Biochemist: The target is the SprT-like domain-containing protein from Marinomonas, with this sequence: MFDCMNTNTSIDLEILELQHQVELCFELAETFFNHKFQPSHCNFKQKGRAAGTAHLQKNELRFNHFMYQQDPVEFLNTVVPHEVAHIIVYQIYGTSVRPHGKEWQAVMKKVYQLSPNRTHTFDLPPTKNSYLYACTCRQHEFTKRRHSRAQKGVEYICKQCHSCLTFIKDMHQTESATSNDM

The starting binder is a nanobody, numbered sequentially along its chain: QVQLVESGGGLVQPGGSLRLSCAASGFTFNYYVMNWVRQPPGKGLEWVSAITRSGSYTYYADSVEGRFTIIRDNDKKMVYLQMTSLKTEDTAVYYCARVDFTLGRRRSRSIDPEGQGTQVTVSS

A model of the two together, with the target as the first chain:
């Protein structure tokens, strides 16, 4: 008869750590604003290129597990406060303010002492949209099919600035996630 | 010194109920996520339940979901585990445990007991 070594005590540490950090961020805001907030529930449901999203009406924070695993410390110290700040702004000001406007920027700077950047430094997971194109105003992600059509001469035009889209790079390389500023 | 003192264990028949208590001292209690873990006879530790700092969210192992309830009282520095519909498989030494997530530098892959535990025996 063999003894079974069961070390299941680690199975939920990642979500416990995220939820713990979320609650710390709410406590800092409570102290700063002298106001009680409803702490958000968090999970690892976020996929794609975003590190996290704040679902204001559900009071839910979705985090990207792939990016968390790359650098949990950096993720907890930057991504988590970023998403909590959206909830704080919502609970104080409602929906009348811009998501990354002056109110959000103030929370980031004054409560969390972070630069109010929208970007992050994590590597992206493999993406369905594998090819980067740009116009004069922004970047666009193309599928393989759309990329093949563009390479065969199909012209794509940005609906915002009306400039032609040009190929930048194949996003299967690890450098595609690097932000300009931290 | 950090102390976690578990109590409330005993002998109970299958289908019975029991409430465990954990008294905490020697650390800032409301900074920590608190947990219950258990060690069945001849087996390793297994995680049972967790509760966030504020008590706003609770988590349970699949084997106890719907039967056990974790509660904390930050003013009294207490954690409780209300157990109902007990099964013979719930026989174990039960420990409360804290987990330290300071600065996101969690080094342990497990949640380790710090007290002596309290024995729960479920037997006909």
């Amino acid at each position: 008869m063999f003894d079974c070594m069961n070390t299941n005590t680690s199975i939920d540490l990642e979500i416990l750590e995220l939820q713990h950090q979320v609650e710390l961020c709410f406590e800092l805001a409570e102290t700063f604003f002298n106001h009680k907030f409803q702490p958000s529930h968090c999970n690892f449901k976020q996929k794609g290129r975003a590190a996290g999203t704040a679902h204001l009406q559900k009071n839910e924070l979705r985090f990207n597990h792939f990016m968390y695993q790359q650098d949990p410390v950096e993720f907890l110290n930057t991504v988590v406060p970023h998403e909590v700040a959206h909830i704080i702004v919502y609970q104080i000001y409602g929906t009348s303010v811009r998501p990354h406007g002056k109110e959000w920027q103030a929370v980031m700077k004054k409560v969390y002492q972070l630069s109010p950047n929208r970007t992050h430094t994590f590597d992206l997971p493999p993406t369905k949209n594998s090819y980067l194109y740009a116009c004069t105003c922004r970047q666009h992600e193309f599928t393989k099919r759309r990329h093949s059509r563009a390479q065969k001469g199909v012209e794509y035009i940005c609906k915002q600035c009306h400039s032609c889209l040009t190929f930048i790079k194949d996003m299967h390389q690890t450098e595609s996630a690097t932000s300009n500023d931290m | 010194q950090v102390q976690l003192v578990e109590s409330g264990g005993g002998l109970v028949q299958p289908g019975g109920s029991l409430r465990l208590s954990c008294a905490a001292s020697g650390f800032t209690f409301n900074y920590y996520v608190m947990n219950w873990v258990r060690q069945p006879p001849g087996k390793g530790l297994e995680w049972v339940s967790a509760i966030t700092r504020s008590g706003s969210y609770t988590y349970y192992a699949d084997s106890v979901e719907g039967r056990f309830t974790i509660i904390r009282d930050n003013d009294k520095k207490m954690v409780y585990l209300q157990m109902t519909s007990l099964k013979t498989e719930d026989t174990a030494v039960y420990y409360c445990a804290r987990v330290d997530f300071t600065l996101g530098r969690r080094r342990s892959r497990s949640i380790d007991p710090e007290g002596q535990g309290t024995q729960v025996t479920v037997s006909s």

Structural biologist: All the structures and binding outcomes here are computed predictions, not measurements.

Biochemist: The first step swaps the binder's Ile111 to Asn. The isoleucine rests against target Leu13. What happens?

Structural biologist: Predicted binding is weaker. Asn111 finds no lasting contact, and the binder shifts on the target. A polar amide is probably a poor partner for this nonpolar spot. The starting design remains the parent, meaning the best so far, on which the next swap is made.

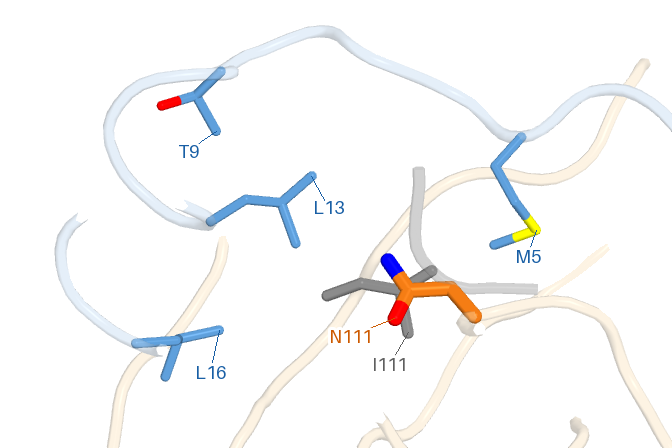
Ile111 to Asn, with the old side chain gray, the new one orange, and target Met5, Thr9, Leu13 and Leu16 blue. Each close-up shows one of several predicted models, with close polar atoms joined by dashes; the description keeps to bonds found in a majority of the models.

Biochemist: What about Ala50 to Gly? The alanine sits against target Leu16.

Structural biologist: That ranks lower, so Ala50 stays. Glycine hardly reaches Leu16, and the binder moves, with its Trp47 now meeting that leucine. Even a single methyl group seems to provide useful packing here.

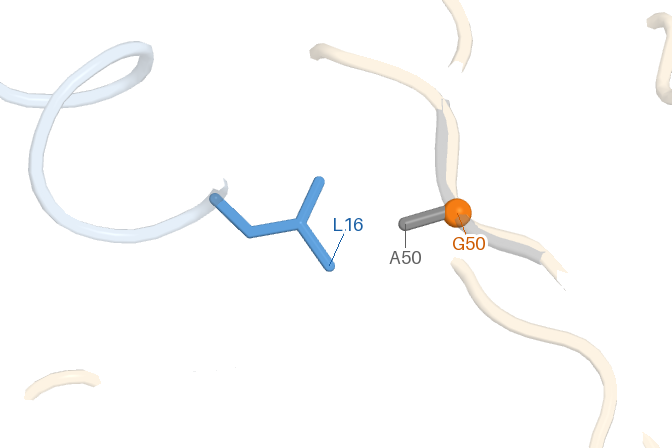
Ala50 to Gly beside target Leu16, with the old binder laid onto the new pose.

Biochemist: Ser54 hydrogen-bonds to target Glu23, including through the backbone. How does Ser54 to Arg fare?

Structural biologist: It gives a predicted gain and becomes the parent. The pose adjusts, and Arg54 trades those bonds for packing against target Glu27 and salt bridges to Glu27 and Glu30. A long, positive side chain likely suits this acidic stretch of helix, reaching carboxylates that serine cannot.

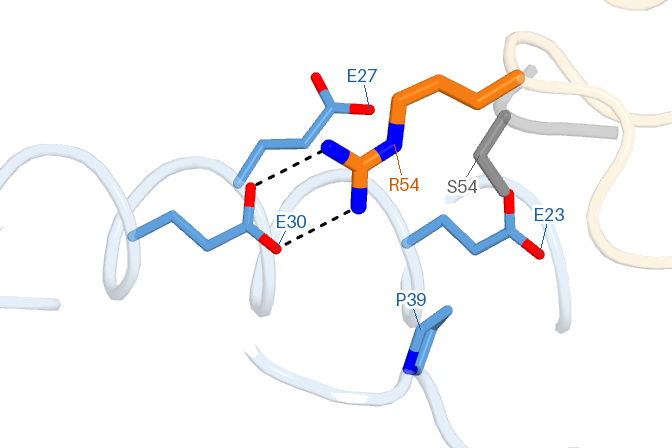
Ser54 to Arg, with target Glu23, Glu27, Glu30 and Pro39.

Biochemist: And Val33 to Tyr, where the valine leans on target His20?

Structural biologist: The calculation strongly disfavors it, and we keep valine. The tyrosine lies against target Leu16 and His20 and hydrogen-bonds to the backbone of Gln19 and His20. Those added contacts don't explain the loss, though the ring may be too bulky to fit comfortably.

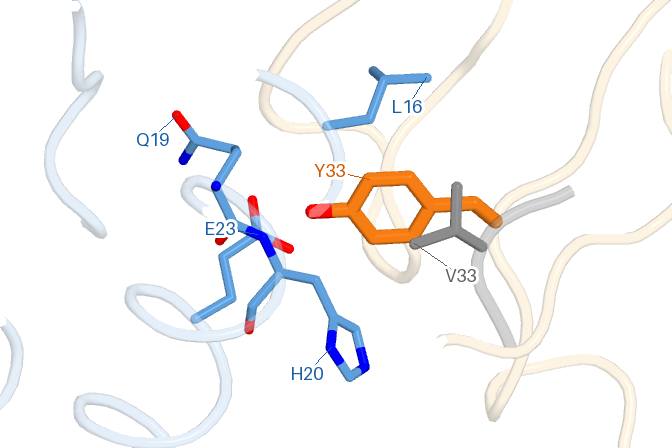
Val33 to Tyr, with target Leu16, Gln19, His20 and Glu23.

Biochemist: Phe101 lies across target Leu16, Glu17 and His20. What does Phe101 to Asp do?

Structural biologist: It brings a large predicted loss, so the parent stands. The variant can't be placed on the target with confidence, which leaves its contacts unknown. Plausibly, it is costly both to remove a broad ring and to bring a negative charge near Glu17.

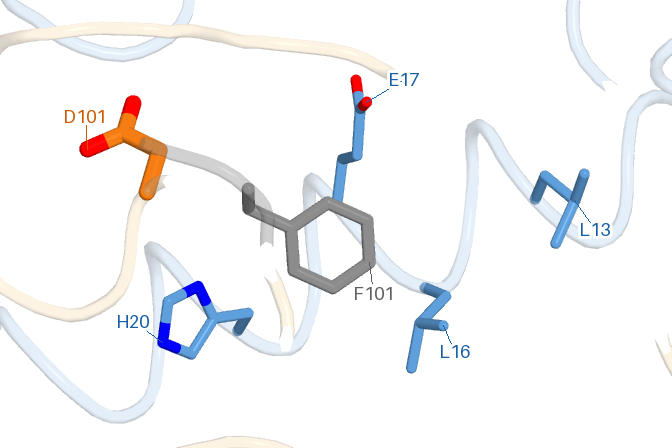
Phe101 to Asp, with target Leu13, Leu16, Glu17 and His20.

Biochemist: Next is Tyr31 to Glu. The tyrosine only grazes target His20.

Structural biologist: This ranks higher, and Glu31 is carried forward. It too only brushes His20. Elsewhere, the binder's Arg54 now sits near target Lys36, a pairing of like charges that would not be expected to help. The contacts leave this gain unexplained.

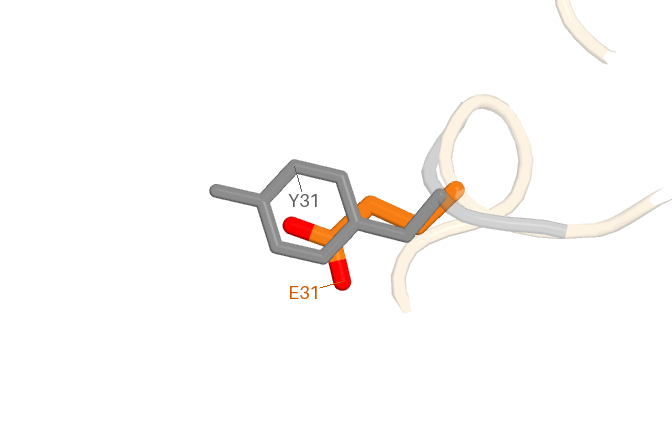
Tyr31 to Glu, with no target residue near enough to be drawn.

Biochemist: Ser56 makes only glancing contact with target Glu23 and Pro39. What comes of Ser56 to Phe?

Structural biologist: Predicted binding is stronger, so Phe56 joins Arg54 and Glu31 in the parent. The ring settles against Gln38 and Pro39 in a target loop. Aromatic rings often pack well on proline, and this one probably covers surface that serine leaves open.

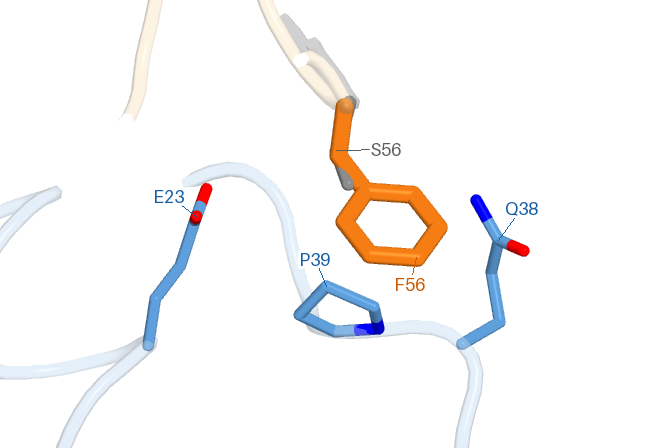
Ser56 to Phe, with target Glu23, Gln38 and Pro39.

Biochemist: Its neighbor Tyr57 touches target Gln19, Ser40 and His41, and hydrogen-bonds to the backbone of Pro39 and His41. How about Tyr57 to Asn?

Structural biologist: The predicted effect is negative, and tyrosine stays. Asn57 still touches Gln19 and hydrogen-bonds to target Glu23 and His41. As the pose shifts, binder Phe56 leaves target Gln38, and binder Arg109 loses its salt bridge to target Glu17, which binder Arg107 now touches. The cost may lie in this wider rearrangement more than in the missing ring.

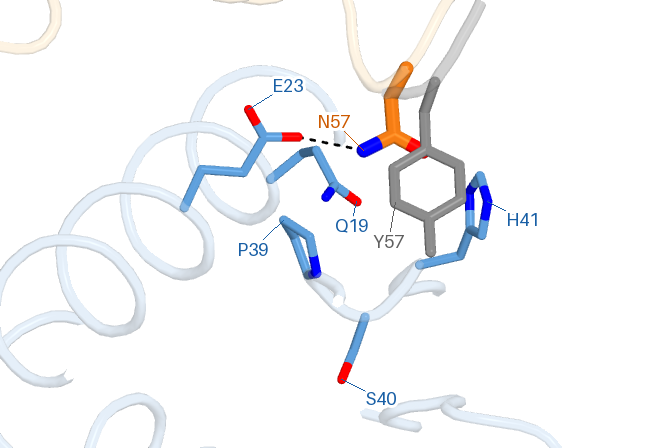
Tyr57 to Asn, with target Gln19, Glu23, Pro39, Ser40 and His41.

Biochemist: Back at the ring covering target Leu16, Glu17 and His20, what does Phe101 to Thr give?

Structural biologist: A predicted loss, so it isn't kept. Threonine just skims Glu17 and His20 and misses Leu16. It appears too short to span that patch of helix.

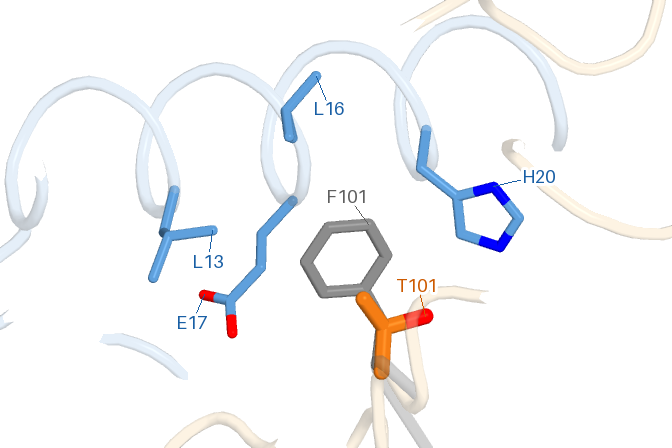
Phe101 to Thr, with target Leu13, Leu16, Glu17 and His20.

Biochemist: Arg109 lies against target Glu17 and forms that salt bridge. What happens with Arg109 to Leu?

Structural biologist: The ranking is about the same, and the parent keeps arginine. Leucine contacts target Leu13 and Glu17, so added nonpolar packing may offset the lost charge pair.

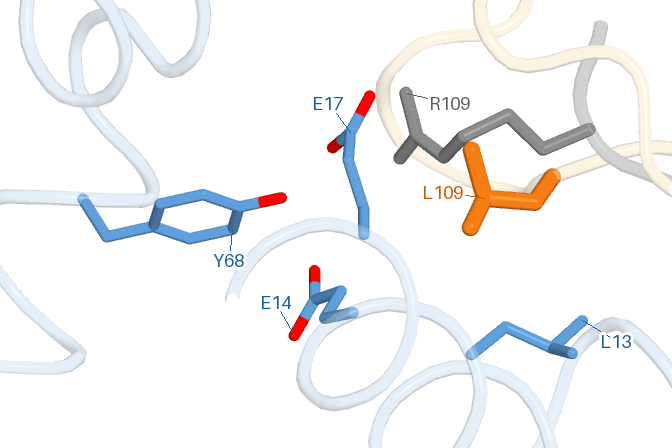
Arg109 to Leu, with target Leu13, Glu14, Glu17 and Tyr68.

Biochemist: The next step is Phe56 to Arg, replacing the ring on target Gln38 and Pro39.

Structural biologist: That ranks far lower, and Phe56 remains. Arginine holds on to Pro39 but not Gln38, and the pose changes, bringing binder Arg53 against target Leu24. A flexible, charged chain is probably a poor substitute for a flat ring on this loop, and it adds positive charge near the binder's own Arg53 and Arg54.

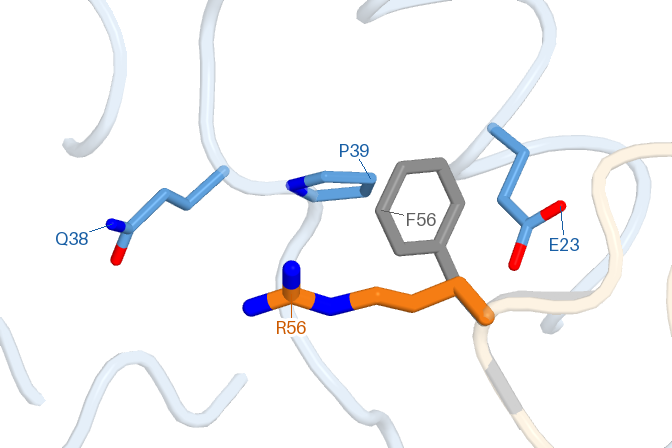
Phe56 to Arg, with target Glu23, Gln38 and Pro39.

Biochemist: What about Tyr57 to Ser? Again, the tyrosine reaches target Gln19 and the stretch from Pro39 to His41.

Structural biologist: Predicted binding is essentially unchanged, so the parent stands. Serine touches Gln19 and hydrogen-bonds to it and to target Glu23. The binder repositions, its Val33 gaining target Leu16 while its Phe56 loses Gln38. The new contacts may compensate for the ring, and unlike with asparagine, the salt bridge from binder Arg109 survives.

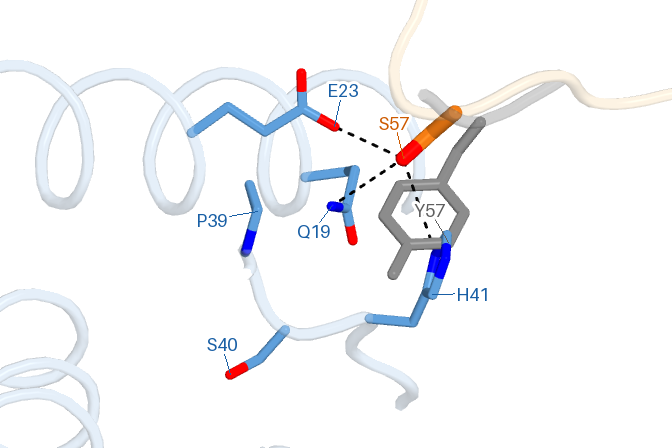
Tyr57 to Ser, with target Gln19, Glu23, Pro39, Ser40 and His41.

Biochemist: And Phe101 to Arg, at the position facing target Leu16, Glu17 and His20?

Structural biologist: Predicted binding is much weaker, and the swap is dropped. Arg101 scarcely meets His20, and the pose moves, with binder Arg109 gaining a salt bridge to target Glu14. Length and positive charge apparently cannot replace the ring's packing, even with Glu17 nearby.

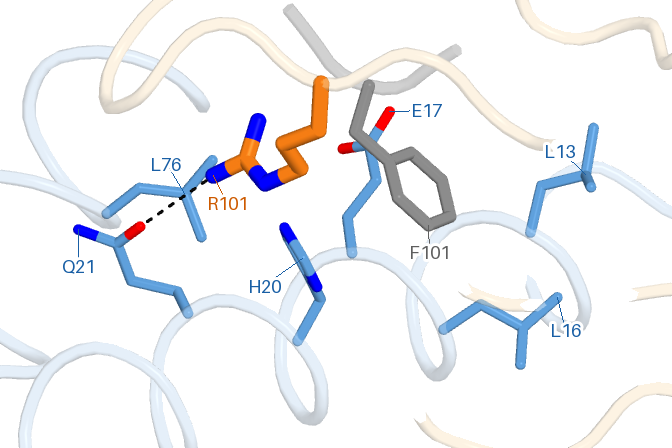
Phe101 to Arg, with target Leu13, Leu16, Glu17, His20, Gln21 and Leu76.

Biochemist: How does Ile111 to Leu compare, given the isoleucine's contact with target Leu13?

Structural biologist: It comes out about level with the parent, which keeps Ile111. Leucine rests on target Thr9 instead, seemingly exchanging one small packing contact for another.

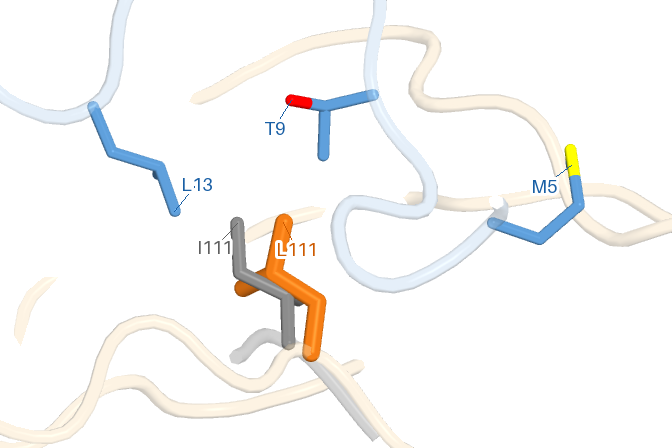
Ile111 to Leu, with target Met5, Thr9 and Leu13.

Biochemist: And Ile111 to Met, at that same contact with target Leu13?

Structural biologist: The calculation has no real preference, so isoleucine stays. Methionine preserves the Leu13 contact. Taken with leucine and asparagine, this suggests that nonpolar character matters more here than exact shape.

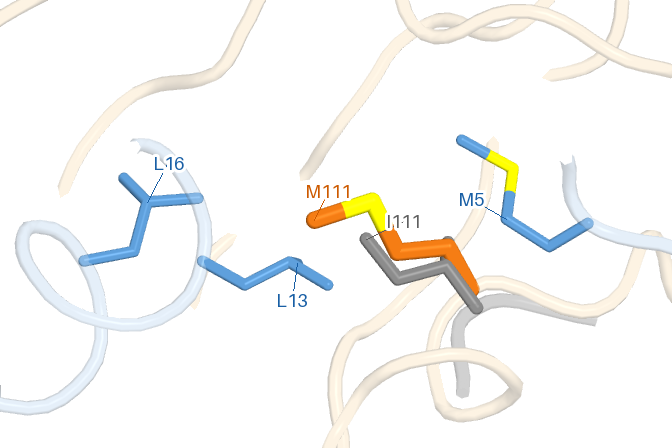
Ile111 to Met, with target Met5, Leu13 and Leu16.

Biochemist: Arg106 has no consistent partner on the target. What does Arg106 to Glu do?

Structural biologist: The predicted effect is neutral, and the parent is unchanged. Glutamate finds no partner either, which is probably why reversing the charge matters so little.

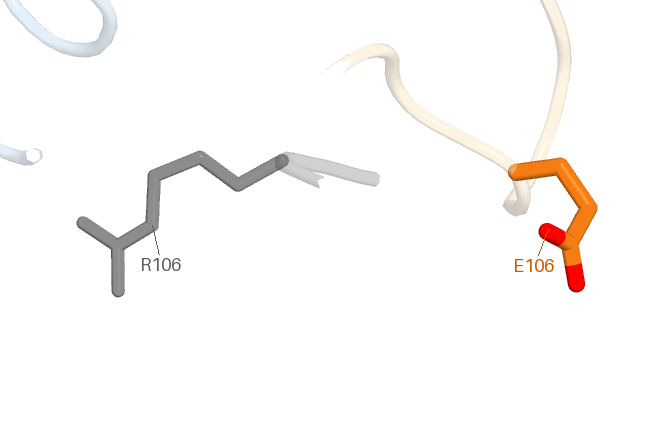
Arg106 to Glu, with the old binder laid onto the new pose and no target residue close enough to draw.

Biochemist: What follows from Phe101 to Ser, where the ring meets target Leu16, Glu17 and His20?

Structural biologist: It is heavily disfavored by the calculation, so phenylalanine stays. Serine retains only the His20 contact. Like the other replacements here, it likely lacks the broad nonpolar face needed to cover Leu16 and His20 together.

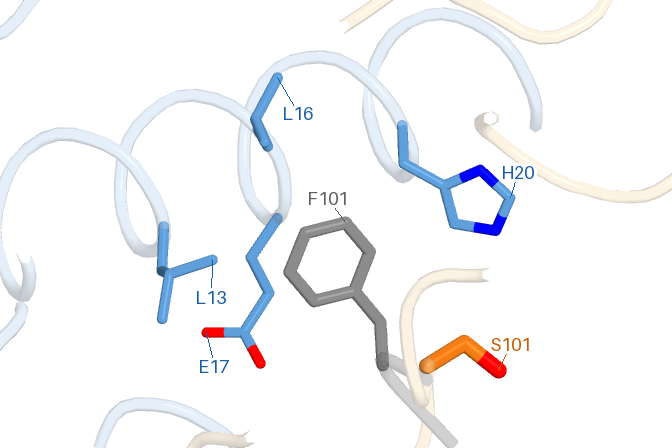
Phe101 to Ser, with target Leu13, Leu16, Glu17 and His20.

Biochemist: Leu103 makes no stable contact with the target. How does Leu103 to Gly rank?

Structural biologist: About even with the parent, and it isn't carried forward. Glycine also stays out of contact, so this side chain seems dispensable for the interface. Binder Arg109 loses its salt bridge to target Glu17 at little apparent cost.

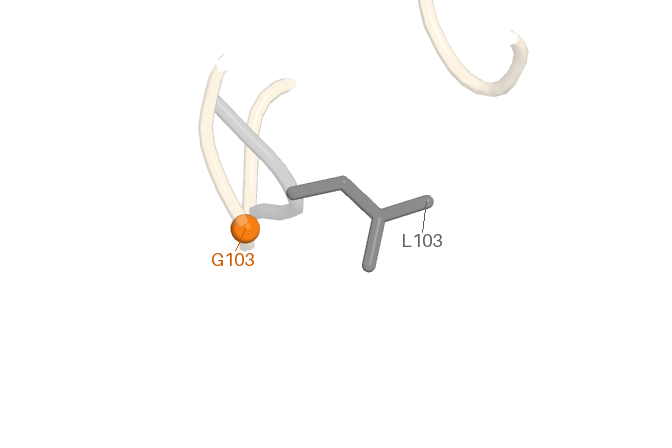
Leu103 to Gly, with no target residue near enough to be shown.

Biochemist: Which design is best overall?

Structural biologist: The one combining Tyr31 to Glu, Ser54 to Arg and Ser56 to Phe. It ranks far above the start, and its interface is predicted with confidence. Its sequence is: QVQLVESGGGLVQPGGSLRLSCAASGFTFNEYVMNWVRQPPGKGLEWVSAITRRGFYTYYADSVEGRFTIIRDNDKKMVYLQMTSLKTEDTAVYYCARVDFTLGRRRSRSIDPEGQGTQVTVSS

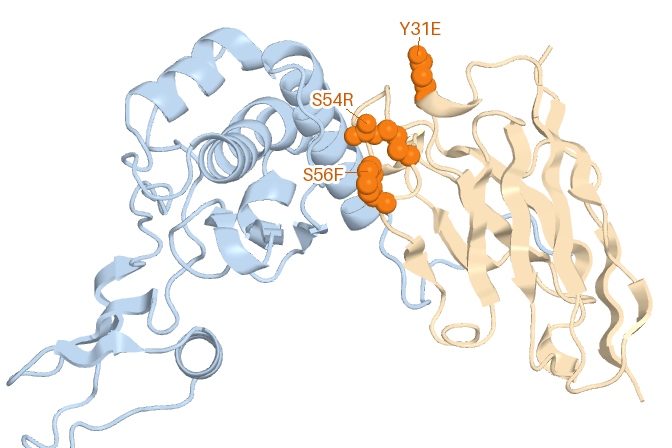
The whole final complex, with the target pale blue, the binder pale orange, and side chains that differ from the start as orange spheres.

Biochemist: So what does this target want from a binder?

Structural biologist: The predictions favor nonpolar packing along the target helix from Leu13 to His20. On the binder, that means an aromatic ring at 101, compact side chains like Val33 and Ala50, and isoleucine, leucine or methionine at 111. Farther along, where the helix is acidic, they favor binder Arg54 pairing with target Glu27 and Glu30. Binder Thr52, Arg53 and Tyr59 add polar contacts to target Glu23, Glu27 and Gln19 respectively, though no swap tests them.

On the target loop at Gln38 and Pro39, the calculation prefers the ring of binder Phe56, with tyrosine or serine next door at 57. It also favors binder Glu31, for unclear reasons, and tolerates the swaps tried at 103, 106 and 109.

The predictions argue against polar or charged replacements for the binder's Phe101, a bulky tyrosine at 33 and arginine at 56, and less sharply against glycine at 50 and asparagine at 57 or 111.